Mutating a minibinder against a Lamiales serine hydrolase domain-containing protein

The surface this binder covers combines an exposed strand edge, hydrophobic helix faces and loops bearing aromatic side chains. It belongs to a serine hydrolase domain-containing protein from Lamiales, possibly a single domain of it. Every structure and binding outcome here is a computed prediction, with nothing measured in an experiment.

Target sequence: MENEIRRKPRILCLHSFRTSGRILQKMISRWPENVSGELDLVFAGAPFPAEGKSDVEGIYDPPYFEWFQSDKEFKEFYNFEECLNYLEDFMLKHGPFDGVLARFKLNNSGRRF

Starting 79-residue minibinder: MRRRRFFIIIENGDKVIEFKLLLGSLDDAKNEEERNKLYLKYFKEVLLYINYGEKEIIPSEYSNLSLEEVAKIILAERS

Structure prediction before any mutation:
């Protein structure tokens, strides 16, 4: 147990809406080596194909994925429990993890995906 | 039992906009499966945030940290 604590921190990486694990991996490859080289990064792809347009179309190659869906008013979420089950299974198969890193999507006037 | 930490990092490519350490709840886990279930109850907020950009869902405890500063915090294990 103590020897495992001294390994590189293993971080689960979750990509933004209608992008992909491959795209996030490409984005993070631009990080300084003194940051990315100290972490054990594992990229999960979301379980559902994107059901609409992606903000990164024309910048990063498809396919694009989404974690779950919602209605327009964000009152109902669809496939959310399925998403949680997917991540639980992923963490068991590829874990143990020391943390999660998630890409924030900047919509409309943002400068980042 | 109180040495295990779980890091939650929300970043936008340039800066970390949210950083949390989850402690305490790890003491109740008997194995990796139970520990993952404890982590997953915090994932709901993270998934809503990355899927829809809902700022009101994620309280900010740390902001404007560089990725390097966060990496140093993560690498500062018990040492």
């Amino acid at each position: 147990m103590e020897n495992e604590i001294r390994r590189k921190p293993r971080i689960l990486c979750l990509h933004s809406f209608r992008t992909s694990g491959r795209i996030l991996q490409k984005m993070i490859s631009r990080w300084p080596e003194n940051v990315s080289g100290e972490l054990d990064l594992v990229f999960a792809g979301a379980p559902f194909p994107a059901e609409g347009k992606s903000d990164v179309e024309g910048i990063y190659d498809p396919p694009y994925f989404e974690w779950f869906q919602s209605d327009k008013e964000f009152k109902e979420f669809y496939n959310f429990e399925e998403c949680l089950n997917y991540l639980e299974d992923f963490m068991l198969k590829h874990g143990p993890f020391d943390g999660v890193l998630a890409r924030f999507k900047l919509n409309n006037s943002g400068r980042r995906f | 039992m109180r040495r295990r930490r779980f890091f939650i990092i929300i970043e936008n490519g340039d800066k970390v906009i949210e950083f949390k350490l989850l402690l305490g709840s790890l003491d109740d886990a008997k194995n990796e499966e139970e520990r993952n279930k404890l982590y997953l109850k915090y994932f709901k907020e993270v998934l809503l945030y990355i899927n829809y950009g809902e700022k009101e869902i994620i309280p900010s405890e740390y902001s404007n940290l560089s990725l390097e500063e966060v990496a140093k915090i993560i690498l500062a294990e018990r040492s």

The binder's first strand pairs with the target's Asp98 to Phe104 stretch, flanked by the binder's two helices. Each variant is made from and compared with the template, the best design so far.

Q: What does I17A, in the second strand, do?

A: Predicted binding is about unchanged, and the template stays. Binder Ile17 rests against target Phe104, which the short alanine cannot steadily reach. That contact seems dispensable, perhaps because binder Ile10 and Tyr49 also cover the ring.

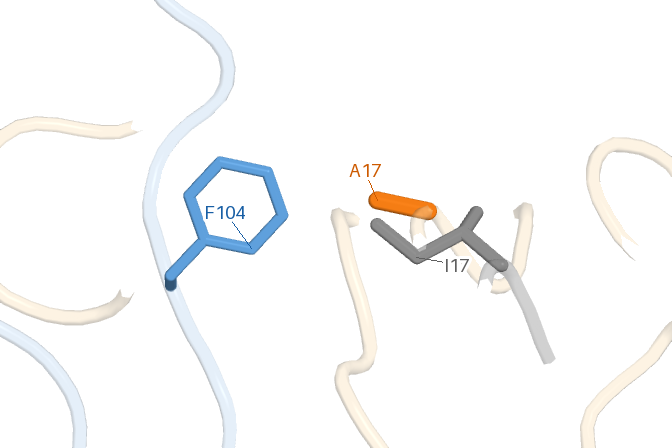
I17A beside target Phe104, with the old side chain gray, the new one orange and target residues blue. Only one of the repeated predictions is pictured each time, with dashes for its possible hydrogen bonds; the discussion ignores those that don't recur across predictions.

Q: How does E33F+E68T, with a mutation in each helix, fare?

A: It ranks worse and is dropped. Binder Glu33 lies against target Leu92, near the like-charged Glu88, while binder Glu68 hydrogen-bonds to target Asn34 and touches Val35. The variant cannot be placed reliably, so its new contacts are unknown and neither mutation can be singled out.

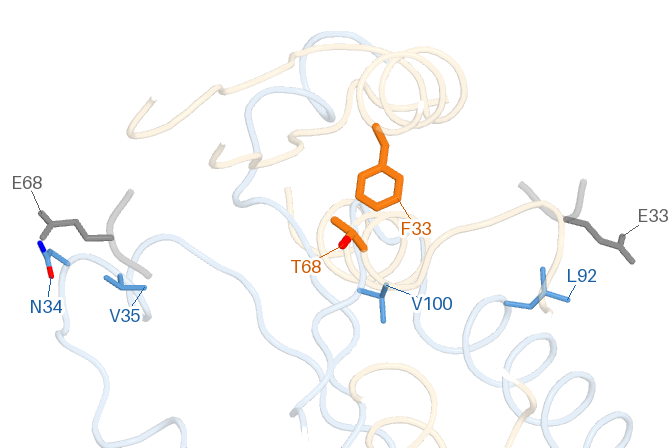
E33F+E68T laid onto the template's pose, with target Asn34, Val35 and Leu92.

Q: What about K37I+L40Q, in the first helix?

A: Computed binding holds roughly level, so the template remains. Binder Lys37 and Leu40 both meet target Glu88, and the leucine also meets Met91. In the variant, Ile37 has no steady partner and the polar Gln40 only grazes target Leu84. The contacts do not explain why these losses cost so little.

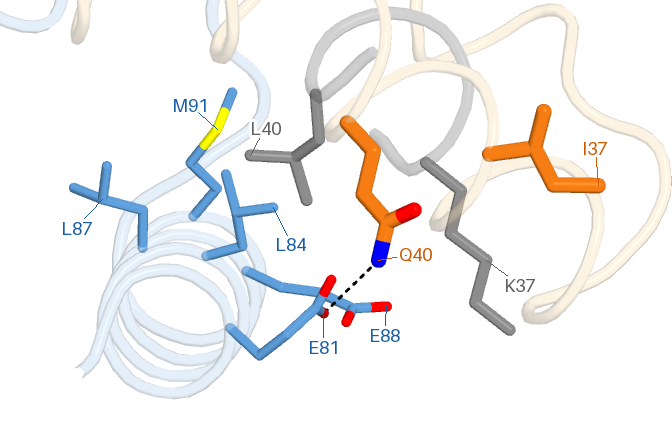
K37I+L40Q with target Leu84, Glu88 and Met91.

Q: What follows from L67G, in the second helix?

A: The variant ranks about the same and is not kept. Binder Leu67 leans on target Trp31, which glycine scarcely reaches. Binder Ala71 now meets that ring, which may compensate.

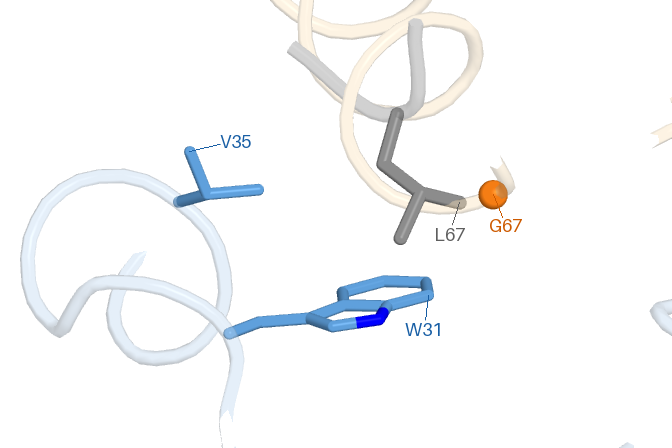
L67G beside target Trp31 and Val35.

Q: What does D28E, in a binder loop, do?

A: Predicted affinity rises, and this variant becomes the template. Glutamate keeps the negative charge and adds a methylene group. Neither side chain has a steady partner on the target, so the contacts leave the gain unexplained.

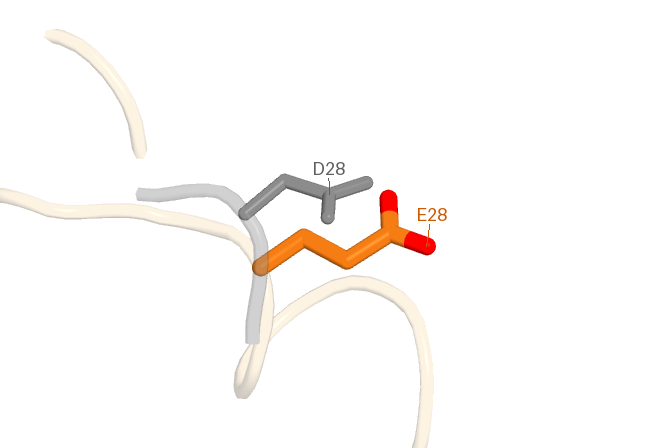
D28E, with no target residue near enough to draw.

Q: How does E11R+L75D, in the first strand and second helix, fare?

A: Predicted binding is far weaker, and the pair is discarded. Binder Glu11 forms a salt bridge with target Arg103, and binder Leu75 sits against target Pro9 and Glu38. The variant has no trustworthy pose, but repulsion is plausible at both sites: arginine would face arginine, and aspartate would face glutamate.

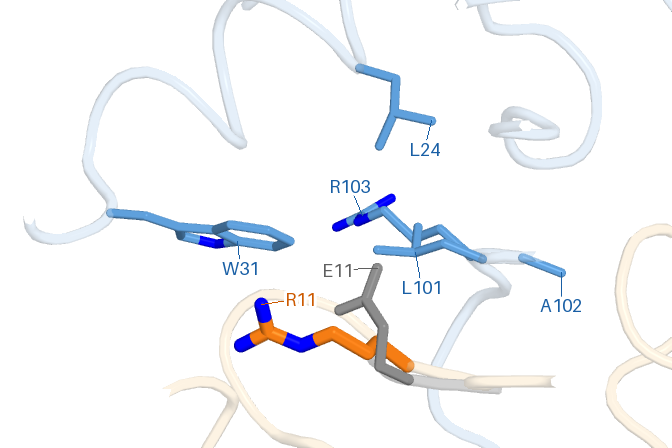
E11R with target Trp31, Leu101 and Arg103.

Q: What happens with I9M+L48F, in the first strand and first helix?

A: Predicted affinity hardly moves, and the template stands. Binder Met9 retains isoleucine's contact with target Leu101 and its backbone hydrogen bonds to Val100 and Ala102. Binder Phe48 keeps target Phe68 and Phe77 as neighbours and adds Phe80, but binder Tyr52 loses its hydrogen bond to target Ser70, possibly an even trade.

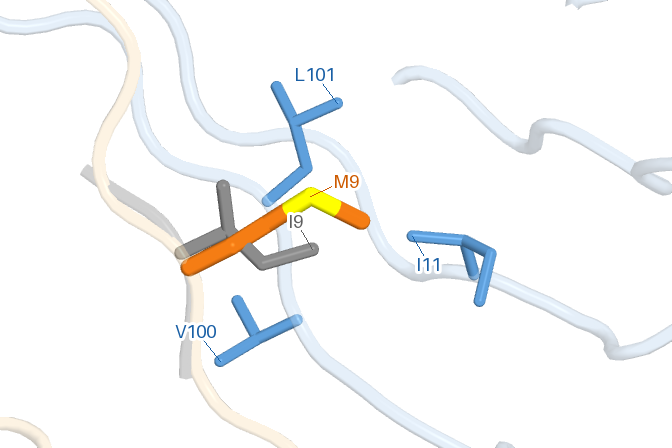
I9M beside target Ile11, Val100 and Leu101.

Q: What about F7Y+L75I, in the first strand and second helix?

A: This variant is predicted to bind more tightly and takes over as the template. Binder Tyr7 preserves the backbone pairing with target Asp98 and Val100 and now reaches Pro9. Binder Ile75 gives up that proline but stays on target Glu38. Aromatic rings stack well against proline, which may help, although the two mutations' shares are unknown.

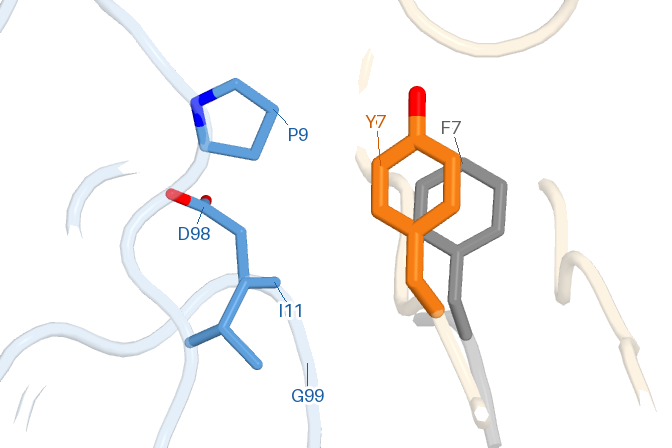
F7Y with target Pro9, Ile11 and Asp98.

Q: What is the effect of Y7F+L48F?

A: Computed binding goes down, so the template is retained. Binder Phe7 keeps the strand pairing but loses target Pro9, while binder Phe48 meets the same target phenylalanines as the template's leucine. Since L48F makes little difference alongside I9M, losing the tyrosine is the likelier cause.

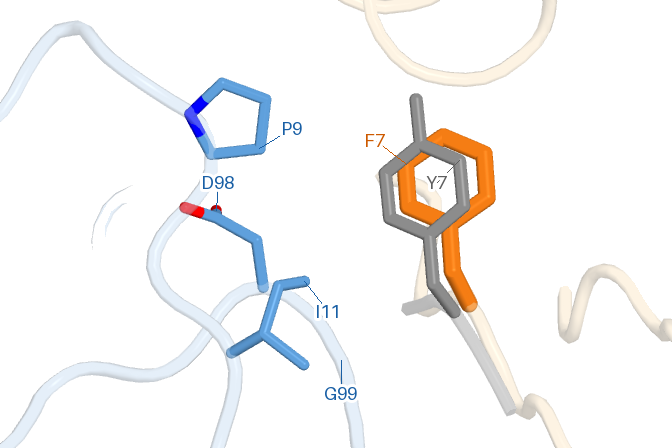
Y7F with target Pro9, Ile11 and Asp98.

Q: How does K44Y, in the first helix, compare?

A: It is predicted to bind more weakly and is set aside. Both lysine and tyrosine lie against target Phe80, so that contact offers no explanation. The lysine's flexibility or positive charge may suit this acidic target helix better than a rigid ring does.

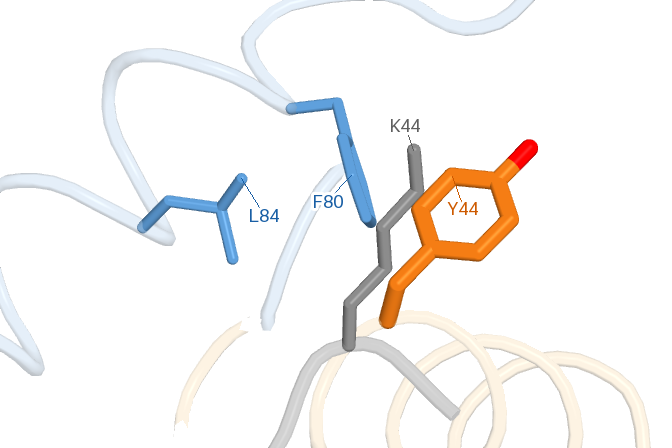
K44Y beside target Phe80 and Leu84.

Q: What does K55E, in a binder loop, do?

A: Predicted affinity falls, and the template keeps Lys55. The lysine has no lasting target contact, and glutamate merely brushes target Phe104 and Asn107. The charge reversal may matter, but the contacts show no clear cause.

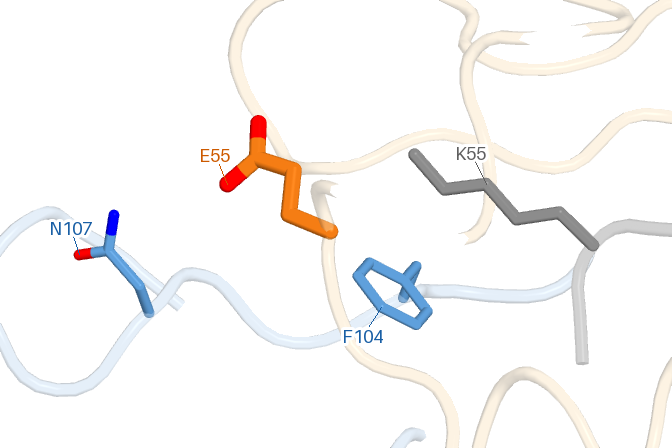
K55E with target Phe104 and Asn107, the old binder laid onto the new pose.

Q: What happens with E32L+I50Q, at opposite ends of the first helix?

A: Predicted binding is far stronger, making this the new template. Binder Ile50 touches target Ala102, whereas Gln50 hydrogen-bonds to the backbone of target Leu14, His15 and Arg103 and rests against Ser16. An amide can satisfy backbone polar groups that a hydrocarbon cannot. Meanwhile, binder position 32 trades glutamate's contact with target Pro96 for leucine's light touch on Leu92, shedding a negative charge. The hydrogen bonds are an attractive explanation, but either mutation could contribute.

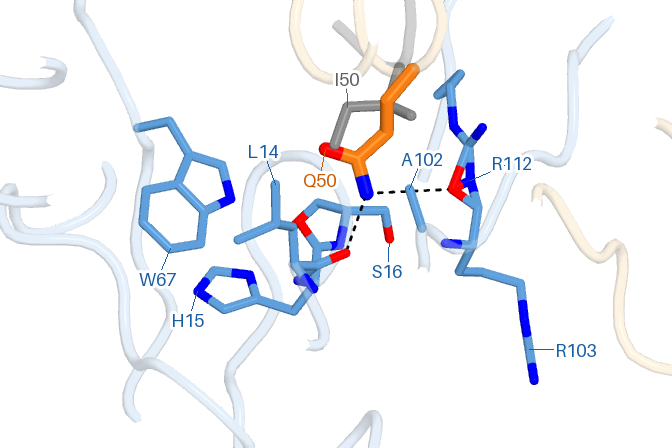
I50Q among target Leu14, His15, Ser16, Ala102 and Arg103.

Q: What is the effect of L32E+K55E?

A: The variant ranks far worse and is dropped. Binder Glu32 returns from target Leu92 to Pro96, position 55 has no steady contact before or after, and binder Arg3 and Arg5 let go of target Arg6. K55E is unfavourable alone on an earlier template, but so large a fall with Gln50 still present suggests that Leu32 matters too.

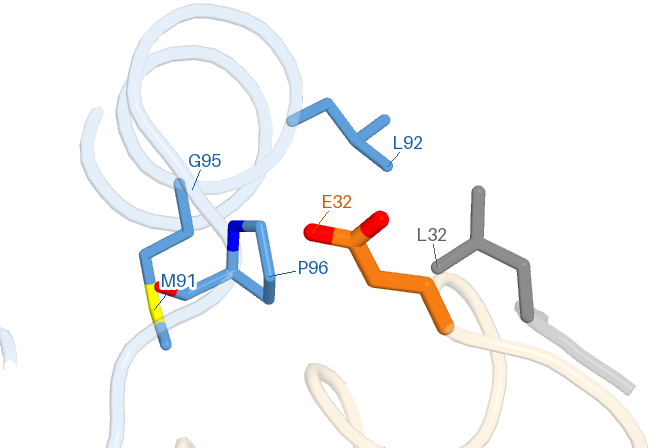
L32E with target Met91, Leu92 and Pro96.

Q: What about K44L, in the first helix?

A: Computed binding goes down sharply, so Lys44 stays. The binder's lysine spans target Phe80 and Leu84, while leucine reaches only Phe80. Taken with K44Y, this suggests that hydrophobicity is no substitute here for a long, flexible chain with a charged tip.

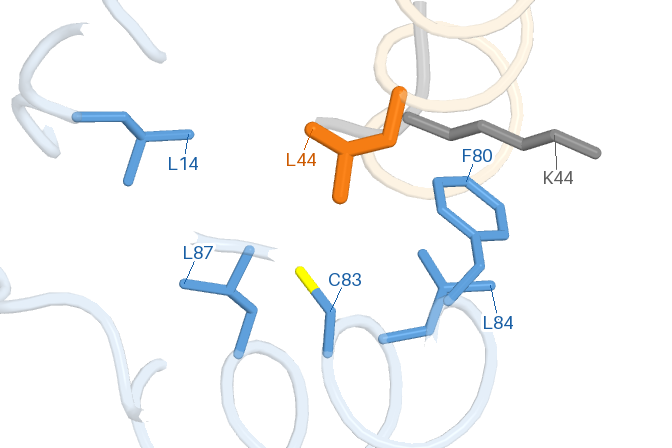
K44L with target Phe80, Leu84 and Leu87.

Q: How does I10L+I75L, in the first strand and second helix, fare?

A: It is predicted to bind much more weakly, and the template is unchanged. Binder Leu10 meets target Phe104 just as isoleucine does, and binder Leu75 adds target Pro9 to its Glu38 contact. Binder Arg3 and Arg5 again lose target Arg6. Isoleucine's branching near the backbone favours strands and shapes packing, so either swap may shift the fit.

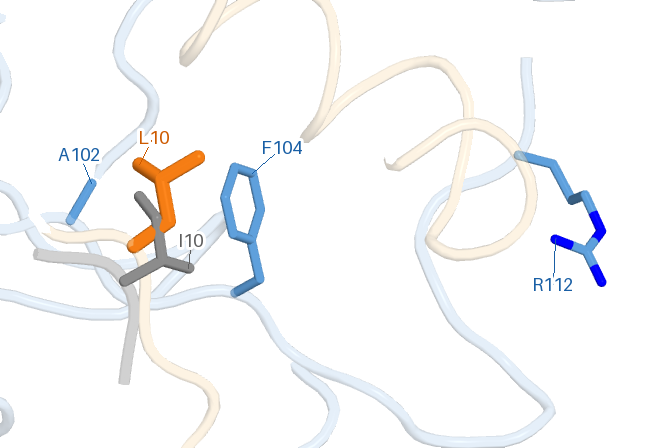
I10L beside target Ala102, Phe104 and Arg112.

Q: What follows from L32E+L40V, in the first helix?

A: Predicted affinity falls steeply, and neither mutation is kept. Binder Leu40 lies across target Leu87, Glu88 and Met91, whereas the shorter valine meets Leu84 and Glu88. Binder Glu32 moves back to target Pro96, and binder Arg3 and Arg5 release target Arg6. Because an earlier template tolerates losing Leu40 in K37I+L40Q, suspicion leans toward L32E, though no variant isolates it.

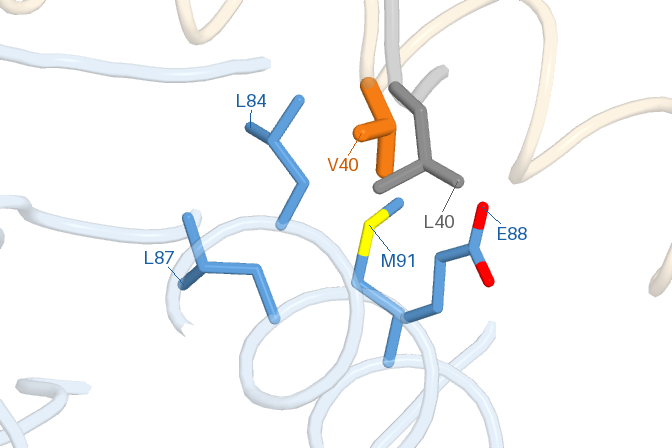
L40V with target Leu84, Leu87, Glu88 and Met91.

The best design overall carries F7Y+D28E+E32L+I50Q+L75I. It ranks far better than the start, and its interface is predicted with confidence.

Final sequence: MRRRRFYIIIENGDKVIEFKLLLGSLDEAKNLEERNKLYLKYFKEVLLYQNYGEKEIIPSEYSNLSLEEVAKIIIAERS

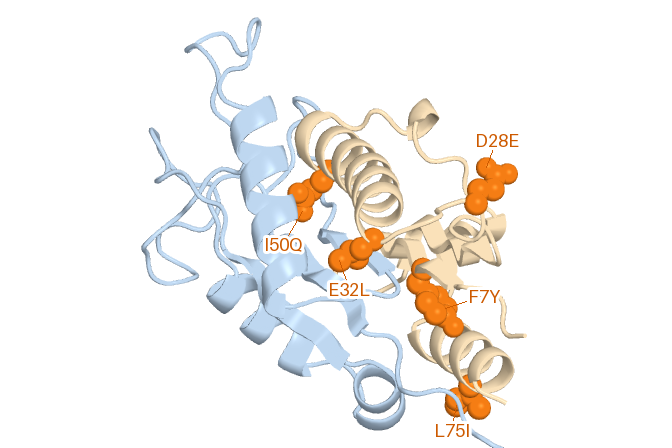
The whole final complex, with the target pale blue, the binder pale orange and side chains that differ from the start as orange spheres.

The predictions favour a binder whose positions 7, 9 and 11 pair with the target's strand edge, with tyrosine at 7 against target Pro9, a hydrophobic side chain at 9 and glutamate at 11 facing target Arg103. In the binder's first helix, they favour hydrophobic residues at 40, 43, 47 and 48, lysine at 44 and glutamine at 50 to meet the target's backbone. Leucine at 32 and isoleucines at 10 and 75 complete the pattern, although these preferences, like those at 7, 11 and 50, rest on paired mutations. Glutamate at 28 helps for no visible reason, while the side chains at 17 and 67 appear individually dispensable in the starting design. The predictions argue against tyrosine or leucine at 44 and glutamate at 55 and, less certainly, against glutamate at 32 or like charges facing target Arg103 and Glu38.